User: The target is a post-transcriptional regulator from Bacillaceae.

Target sequence: MKTNHPYDSFRQHVSPALQVKLDEIQFYGYGNVKEDEFWSFLTKKKWKKPKEDVKLFEIIEDIMAVKAGEYINYSTVEALRGSDLSISEEDMKSLFK

Starting antibody Fv: VH: QVQLQESGPGLVKPSETLSLTCTVSGFSMKEQLLHWVRQAPGKGLEWLGVILDSGFAKYNTPFTSRLTISVDTSKNQFSLKLSSVTAADTAVYYCARQNETAFDHWGQGTLVTVSS VL: EIVLTQSPDFQSVTPKEKVTITCRASQSDGIILHWYQQKPDQSPKLLIKHASELASGIPSRFSGSGSGTDFTLTINSLEAEDAATYYCQQSYSFPLTFGQGTKLEIK

Computed backbone of the complex, before any changes:
């Protein structure tokens, strides 16, 4: 997913750190974590209040500090909310797949 | 110190509604996944459902027609109602908190017996 | 629904011995697996999260391993206080499910 966030310009520069973190999350058994989805977690949850003068190493530190369980918990909460959809009670029942 | 505690009647008549409350302390309910799990005497653990502070809930399939989970953040409580109970609903009922996908804290459990 | 099958259902063991409990998942994709200990008349207690990470305050004689469909809980030198029922649990997909349990008793 593409985001519209002040830190988006750093994304390619921190790609090695993103890959290390994605590999960690896969090791815990949460396979198929896509970089776009993880970046969206960072921009929406971790960087709600971005700094104007942020440094590259600060972004790398934030990425490396994410715990796999923290991201997976966020993904579960977002799936339960149906964050991109207005869902009726009947449609909520159909999400039990 | 994180704590969860179940409360409610220990005896419920068949066909009536089982009603339990979990009171939480030591953490904020905001964006916390909070669960109900039960255990029939001598049997294993059975997941019933989960709720968020927003009121969104998800239920295990066998219970979707009978189970309601609700939350009252102003009281630090979430609740379970199970309608049309039978002897098969006799169990210890636990509330639990999810952290990093695991149930890291559980209530002490409360036995509910369904009997005439 | 992901079914978790534990083995054995029951084991009687001598103190100081190594104990191995297995949990097999019906699906291999993205299983997030935890282990709990439940002593008689007590609530479950988290032992191991994410297959291999020891929970806070859990003795180092407990360990977990595995991936895919096959997971193992190991107690490397059984103590009398370890007599309990052990459950695996998956948090990958709803509905959340538990294994049927493995009861350990001390000889």
């Amino acid at each position: 997913m593409k985001t519209n966030h002040p830190y988006d310009s750093f994304r390619q520069h921190v790609s090695p750190a993103l890959q290390v973190k994605l590999d960690e999350i896969q090791f815990y058994g949460y396979g198929n974590v896509k970089e776009d989805e993880f970046w969206s977690f960072l921009t929406k949850k971790k960087w709600k209040k971005p700094k104007e003068d942020v440094k590259l190493f600060e972004i790398i530190e934030d990425i490396m500090a994410v715990k796999a369980g923290e991201y997976i918990n966020y993904s579960t909460v977002e799936a339960l909310r149906g964050s991109d959809l207005s869902i009726s009670e009947e449609d909520m029942k159909s999400l039990f797949k | 110190q994180v704590q969860l505690q179940e409360s409610g009647p220990g005896l419920v008549k068949p066909s009536e509604t089982l009603s339990l409350t979990c009171t939480v302390s030591g953490f904020s309910m905001k964006e916390q996944l909070l669960h109900w799990v039960r255990q029939a005497p001598g049997k294993g653990l059975e997941w019933l459902g989960v709720i968020l502070d927003s009121g969104f809930a998800k239920y295990n399939t066998p219970f979707t027609s009978r189970l309601t989970i609700s939350v009252d953040t102003s009281k630090n409580q979430f609740s379970l109602k199970l309608s049309s109970v039978t002897a098969a609903d006799t169990a210890v009922y636990y509330c639990a908190r999810q952290n990093e996908t695991a149930f890291d804290h559980w209530g002490q459990g409360t036995l509910v017996t369904v009997s005439s | 629904e992901i079914v978790l099958t534990q083995s054995p259902d029951f084991q009687s063991v001598t103190p100081k011995e190594k104990v191995t409990i297995t949990c097999r998942a019906s699906q291999s994709d993205g299983i997030i697996l935890h282990w709990y200990q439940q002593k008689p008349d007590q609530s479950p207690k988290l032992l191991i999260k994410h297959a291999s990470e020891l929970a806070s305050g859990i003795p180092s004689r407990f360990s977990g391993s595995g991936s895919g469909t096959d997971f193992t809980l190991t107690i490397n030198s059984l103590e009398a206080e370890d007599a309990a029922t052990y459950y695996c649990q998956q948090s990958y997909s709803f509905p959340l499910t538990f294994g049927q349990g493995t009861k350990l008793e001390i000889k």

Advisor: All structures and binding effects here are computed estimates, untested by experiment.

User: Numbering each chain sequentially, heavy-chain Glu100 rests against target Gly69. Tell me plainly whether E100D helps or harms binding.

Advisor: It harms predicted binding. The candidate has no reliable modeled pose, so its contacts are unknown. Aspartate keeps the charge, which suggests that glutamate's extra reach matters.

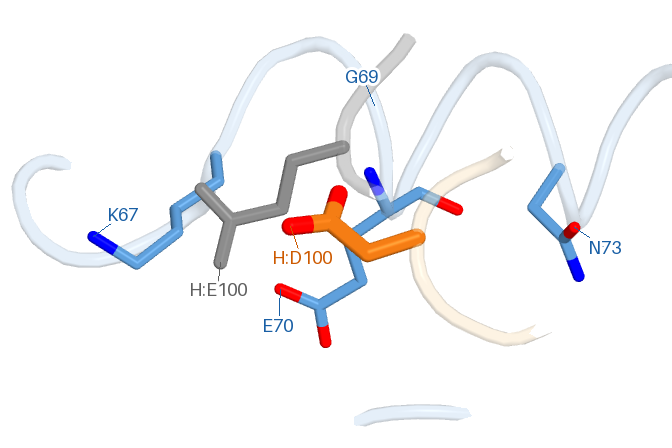
Heavy-chain E100D, old side chain gray and new orange, with target Lys67, Gly69 and Glu70 in blue. The close-ups each come from a single predicted structure, whose polar contacts are dashed; the text follows the consensus of the predictions, so the two can differ.

User: Light-chain Gly30 only grazes target Gly29. Is G30D harmful or helpful to the complex?

Advisor: Harmful, by prediction, and no dependable pose emerges. The loop may need glycine's flexibility or lack room for a charged side chain.

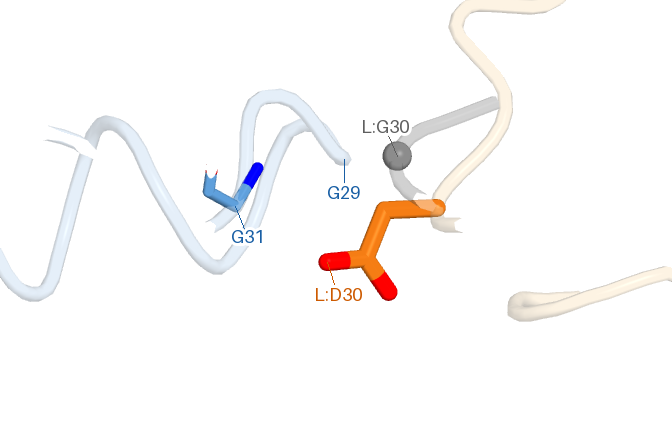
Light-chain G30D, overlaid on the earlier pose, near target Gly29 and Gly31.

User: Heavy-chain Leu33 packs against target Thr76 and Val77. Is L33P likely to strengthen binding?

Advisor: No, it probably weakens it. The antibody's placement becomes uncertain. Proline may remove hydrophobic cover from the target helix and distort the antibody's backbone.

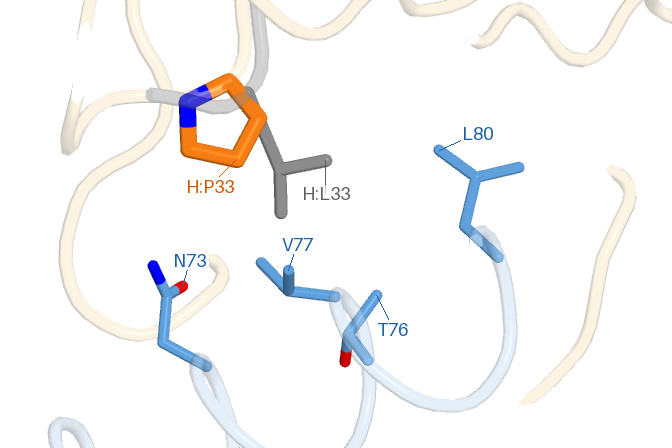
Heavy-chain L33P, overlaid near target Thr76 and Val77.

User: Heavy-chain Glu31 forms salt bridges with target Lys45 and Arg81. Does E31F help or harm?

Advisor: It is predicted to harm binding, leaving no convincing pose. Phenylalanine cannot pair with those positive charges, a plausible cause.

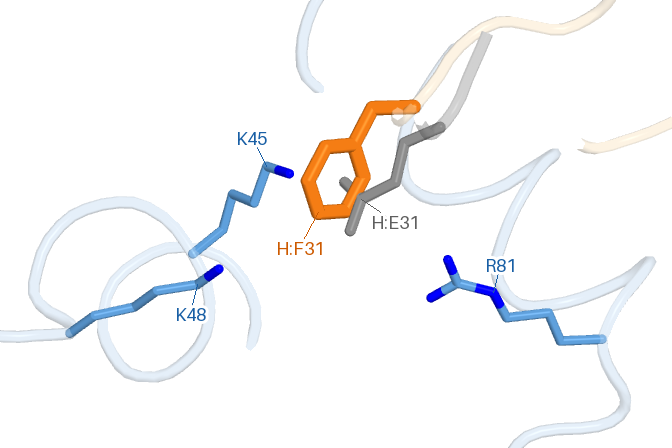
Heavy-chain E31F, overlaid near target Lys45 and Arg81.

User: Heavy-chain L33F/T101G replaces the leucine on target Thr76 and Val77, and a threonine that touches target Ile72 and hydrogen-bonds through its backbone to Asn73. Harmful or helpful?

Advisor: Harmful in the model, with no trustworthy contacts to inspect. Phenylalanine may crowd the helix and glycine may loosen the loop, but neither can be blamed alone.

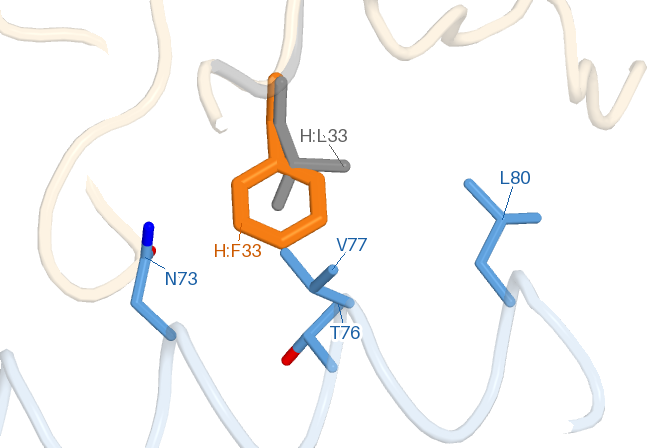
Heavy-chain L33F, overlaid near target Asn73, Thr76 and Val77.

User: Is heavy-chain T101Y alone, at that same contact with target Ile72 and Asn73, likely to strengthen binding?

Advisor: No, weaker binding is expected. The pose is unresolved, perhaps because the ring is too large for threonine's place against the helix.

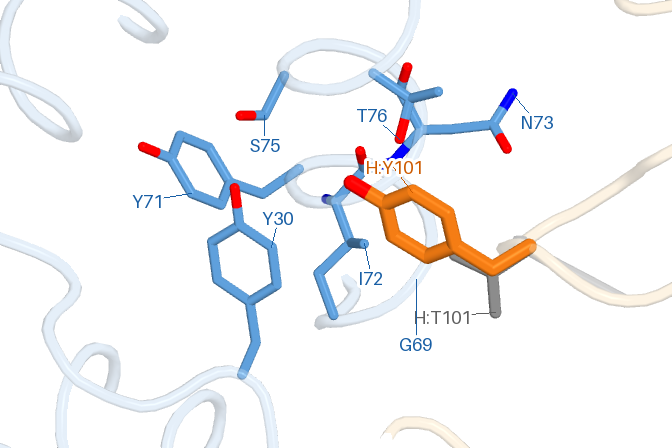
Heavy-chain T101Y, overlaid near target Ile72 and Asn73.

User: Light-chain Ile32 touches target Tyr30 and Ile72, while light-chain Glu53 has no consistent partner. Tell me plainly whether I32N/E53R helps or harms.

Advisor: Neither, really, by prediction, so the start remains the running best. Asn32 touches and hydrogen-bonds to target Tyr30 but loses Ile72. Arg53 hydrogen-bonds to target Tyr28, which light-chain Ile31 now touches, but lies against positively charged target Lys67. Gains and costs may cancel.

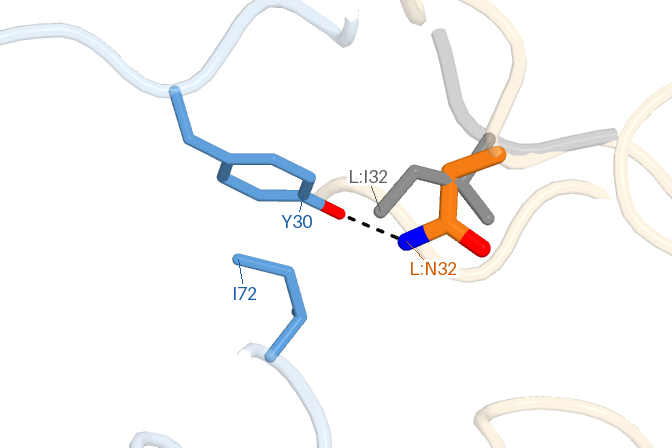
Light-chain I32N, with the old binder overlaid, near target Tyr30 and Ile72.

User: In the running best, light-chain Ile31 makes no lasting target contact. Is I31L harmful or helpful?

Advisor: Helpful, by a large predicted margin, and it becomes the running best. Leu31 packs against target Phe27 and Tyr28 and forms a backbone-to-backbone hydrogen bond with Tyr28. Light-chain Tyr92 also gains a hydrogen bond to target Gly29's backbone, and light-chain Phe94 reaches target Leu80. Leucine branches farther from the backbone than isoleucine, which may let the loop settle against the aromatic pair.

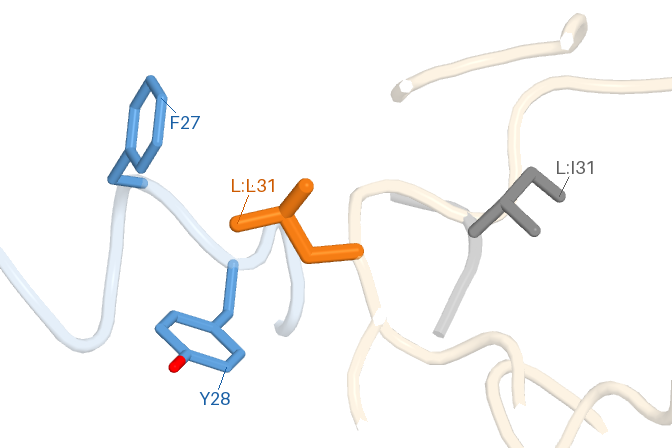
Light-chain I31L, with the old binder overlaid, near target Phe27 and Tyr28.

User: Heavy-chain Glu100 now lies against target Lys67, Gly69 and Glu70. Is E100L likely to strengthen binding?

Advisor: No, it probably weakens it greatly, and no credible pose remains. Since aspartate also fares poorly, this site near target Lys67 seems to favor both length and negative charge.

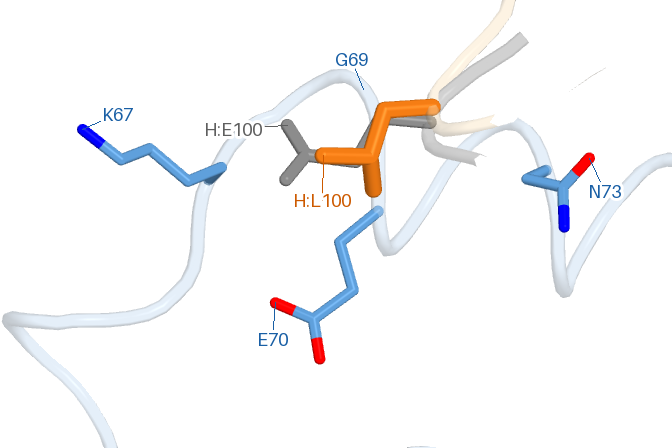
Heavy-chain E100L with target Lys67, Gly69 and Glu70.

User: Light-chain Leu31 holds target Phe27 and Tyr28. Does L31W help or harm?

Advisor: It harms modeled binding. Tryptophan keeps the same packing partners and backbone hydrogen bond, so the contacts do not explain the loss.

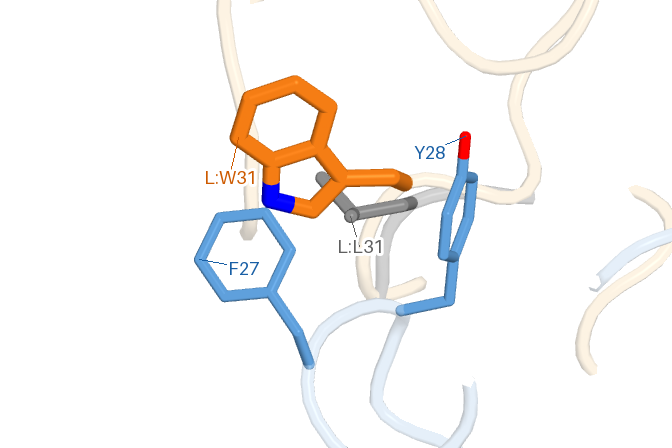
Light-chain L31W with target Phe27 and Tyr28.

User: Light-chain Tyr92 touches target Gly29 and Lys97 and hydrogen-bonds to the former's backbone, while light-chain Phe94 covers target Thr76 and Leu80. Is Y92M/F94V harmful or helpful?

Advisor: Harmful, the predictions say. Met92 still touches target Gly29 but loses the hydrogen bond and Lys97, while Val94 trades the helix for target Phe96. Losing either aromatic side chain could be responsible.

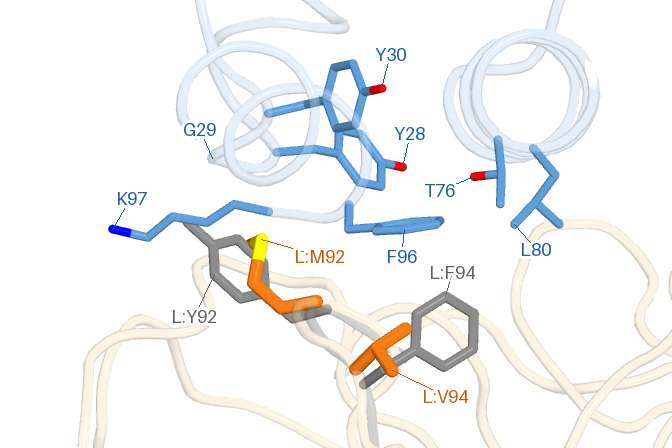
Light-chain Y92M/F94V with target Gly29, Thr76, Leu80, Phe96 and Lys97.

User: Heavy-chain Phe56 leans on target Leu80. Is F56Y likely to strengthen binding?

Advisor: No, it is probably neutral, and it is not kept. Tyr56 has no stable target contact, and light-chain Tyr92 loses target Lys97, suggesting that those contacts contribute little.

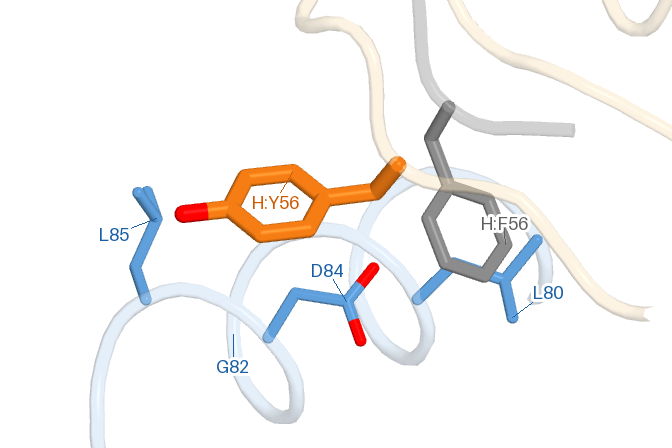
Heavy-chain F56Y with target Leu80 and Asp84.

User: Light-chain Ser93 hydrogen-bonds to the backbone of target Lys97. Plainly, does S93N help or harm?

Advisor: Neither, in the model, so serine stays. Asn93 finds no regular partner, and heavy-chain Thr101 loses a contact with target Gly69. Lys97 ends the target chain and may be too mobile to make a useful anchor.

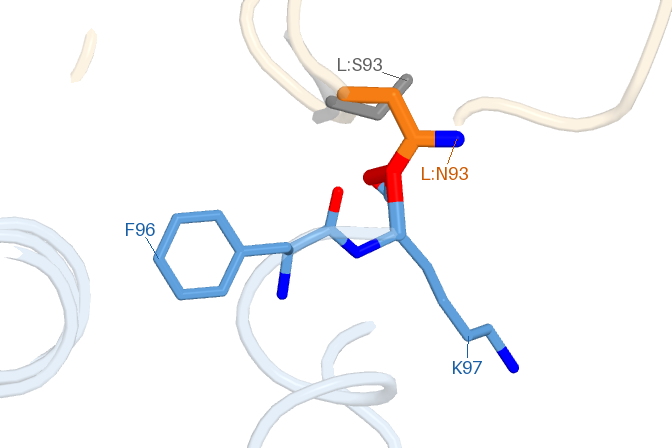
Light-chain S93N with target Phe96 and Lys97.

User: Heavy-chain E31D/F56T changes the glutamate bridging target Lys45 and Arg81, and the phenylalanine on target Leu80. Is it harmful or helpful?

Advisor: It is predicted to be helpful, and both mutations join the running best. Asp31 keeps both salt bridges, while Thr56 touches target Leu80 and Asp84 and hydrogen-bonds to the latter. Heavy-chain Asp53 gains a salt bridge to target Arg81, and heavy-chain Lys58 meets target Leu80. Smaller side chains may let the loops approach more closely, though the credit cannot be divided.

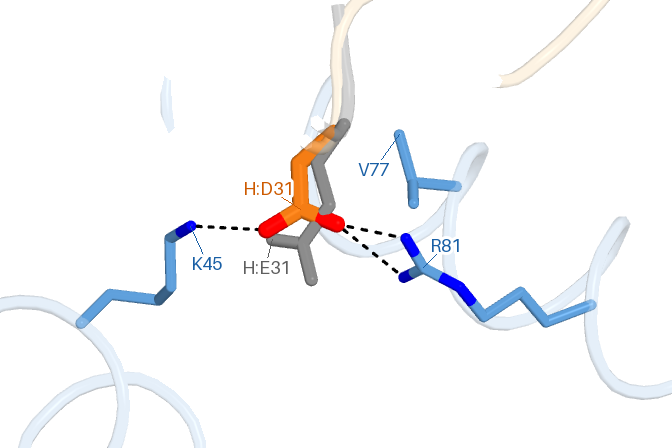
Heavy-chain E31D with target Lys45, Val77 and Arg81.

User: Heavy-chain Leu52 sits on target Val77 and Leu80. Is L52I likely to strengthen binding?

Advisor: Yes, likely, and it is carried forward. Ile52 keeps both contacts and adds target Arg81. Target Asn73 gains packing from heavy-chain Leu33 and a hydrogen bond from the backbone of heavy-chain Gln98. Isoleucine's shape may seat the helix better, despite heavy-chain Asp31 nearing the like charge of target Glu78.

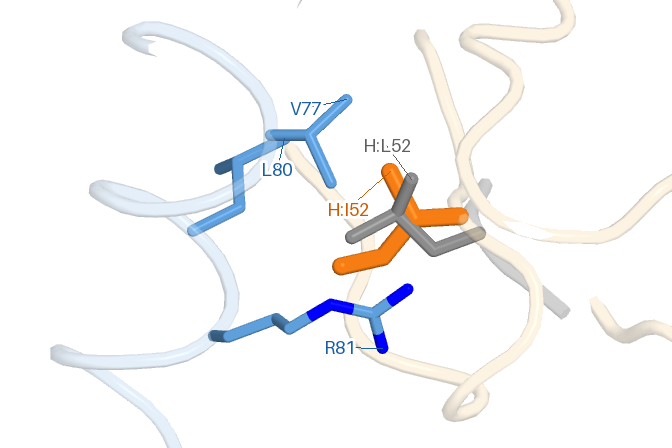
Heavy-chain L52I with target Val77, Leu80 and Arg81.

User: Heavy-chain Thr101 still touches target Ile72 and bonds to Asn73. Tell me whether T101S helps or harms.

Advisor: It harms computed binding. Serine keeps the backbone hydrogen bond but loses target Ile72, and heavy-chain Gln98 stops packing against target Asn73. Threonine's methyl group probably fills a small space that tyrosine would overfill.

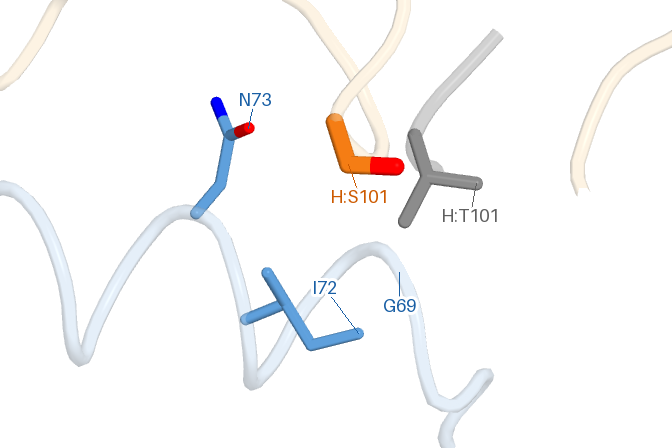
Heavy-chain T101S with target Gly69, Ile72 and Asn73.

User: Heavy-chain Leu33 contacts target Asn73, Thr76 and Val77, and heavy-chain Asp53 pairs with target Arg81. Is L33F/D53Y harmful or helpful?

Advisor: Very harmful, by prediction, with no reliable pose. Adding bulky rings beside the helix while removing a salt bridge could explain it, but the two effects are not separated.

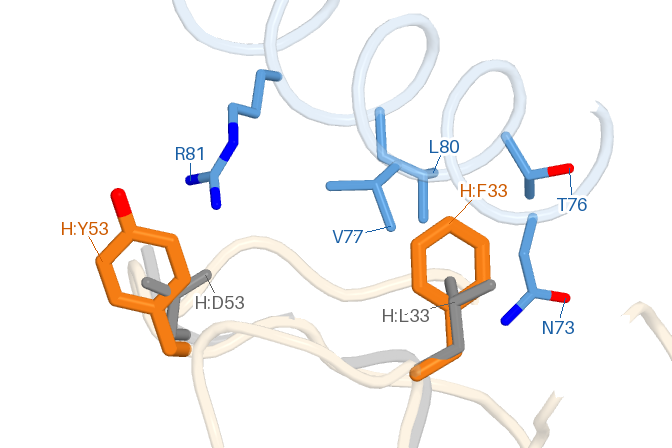
Heavy-chain L33F/D53Y, overlaid near target Asn73, Thr76, Val77 and Arg81.

User: Which candidate is best overall, and what does this target want from a binder?

Advisor: The best carries light-chain I31L and heavy-chain E31D/L52I/F56T. It is predicted to bind far better than the start, with a confidently modeled interface.

Its sequence: VH: QVQLQESGPGLVKPSETLSLTCTVSGFSMKDQLLHWVRQAPGKGLEWLGVIIDSGTAKYNTPFTSRLTISVDTSKNQFSLKLSSVTAADTAVYYCARQNETAFDHWGQGTLVTVSS VL: EIVLTQSPDFQSVTPKEKVTITCRASQSDGLILHWYQQKPDQSPKLLIKHASELASGIPSRFSGSGSGTDFTLTINSLEAEDAATYYCQQSYSFPLTFGQGTKLEIK

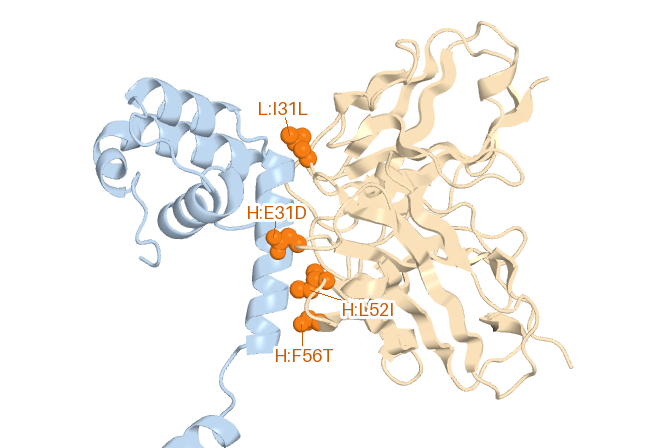
The whole complex, target pale blue and antibody pale orange, with side chains that differ from the start as orange spheres.

Along the target helix from Gly69 to Arg81, the predictions favor moderately sized, close-fitting heavy-chain residues: Leu33 and Ile52 around target Val77, Thr101 against target Ile72, and Gln98 hydrogen-bonding to target Asn73. They also favor heavy-chain acids, with Asp31 facing target Lys45 and Arg81, Asp53 sharing that arginine, and the longer Glu100 beside target Lys67. Small, polar heavy-chain Thr56 is supported only together with Asp31.

On the light chain, they favor Leu31 against target Phe27 and Tyr28, glycine at position 30, and keeping the aromatic pair Tyr92 and Phe94.

They argue against tryptophan at light-chain 31, proline at heavy-chain 33, removing the heavy-chain interface acids, shortening heavy-chain Glu100, and either enlarging or trimming heavy-chain Thr101.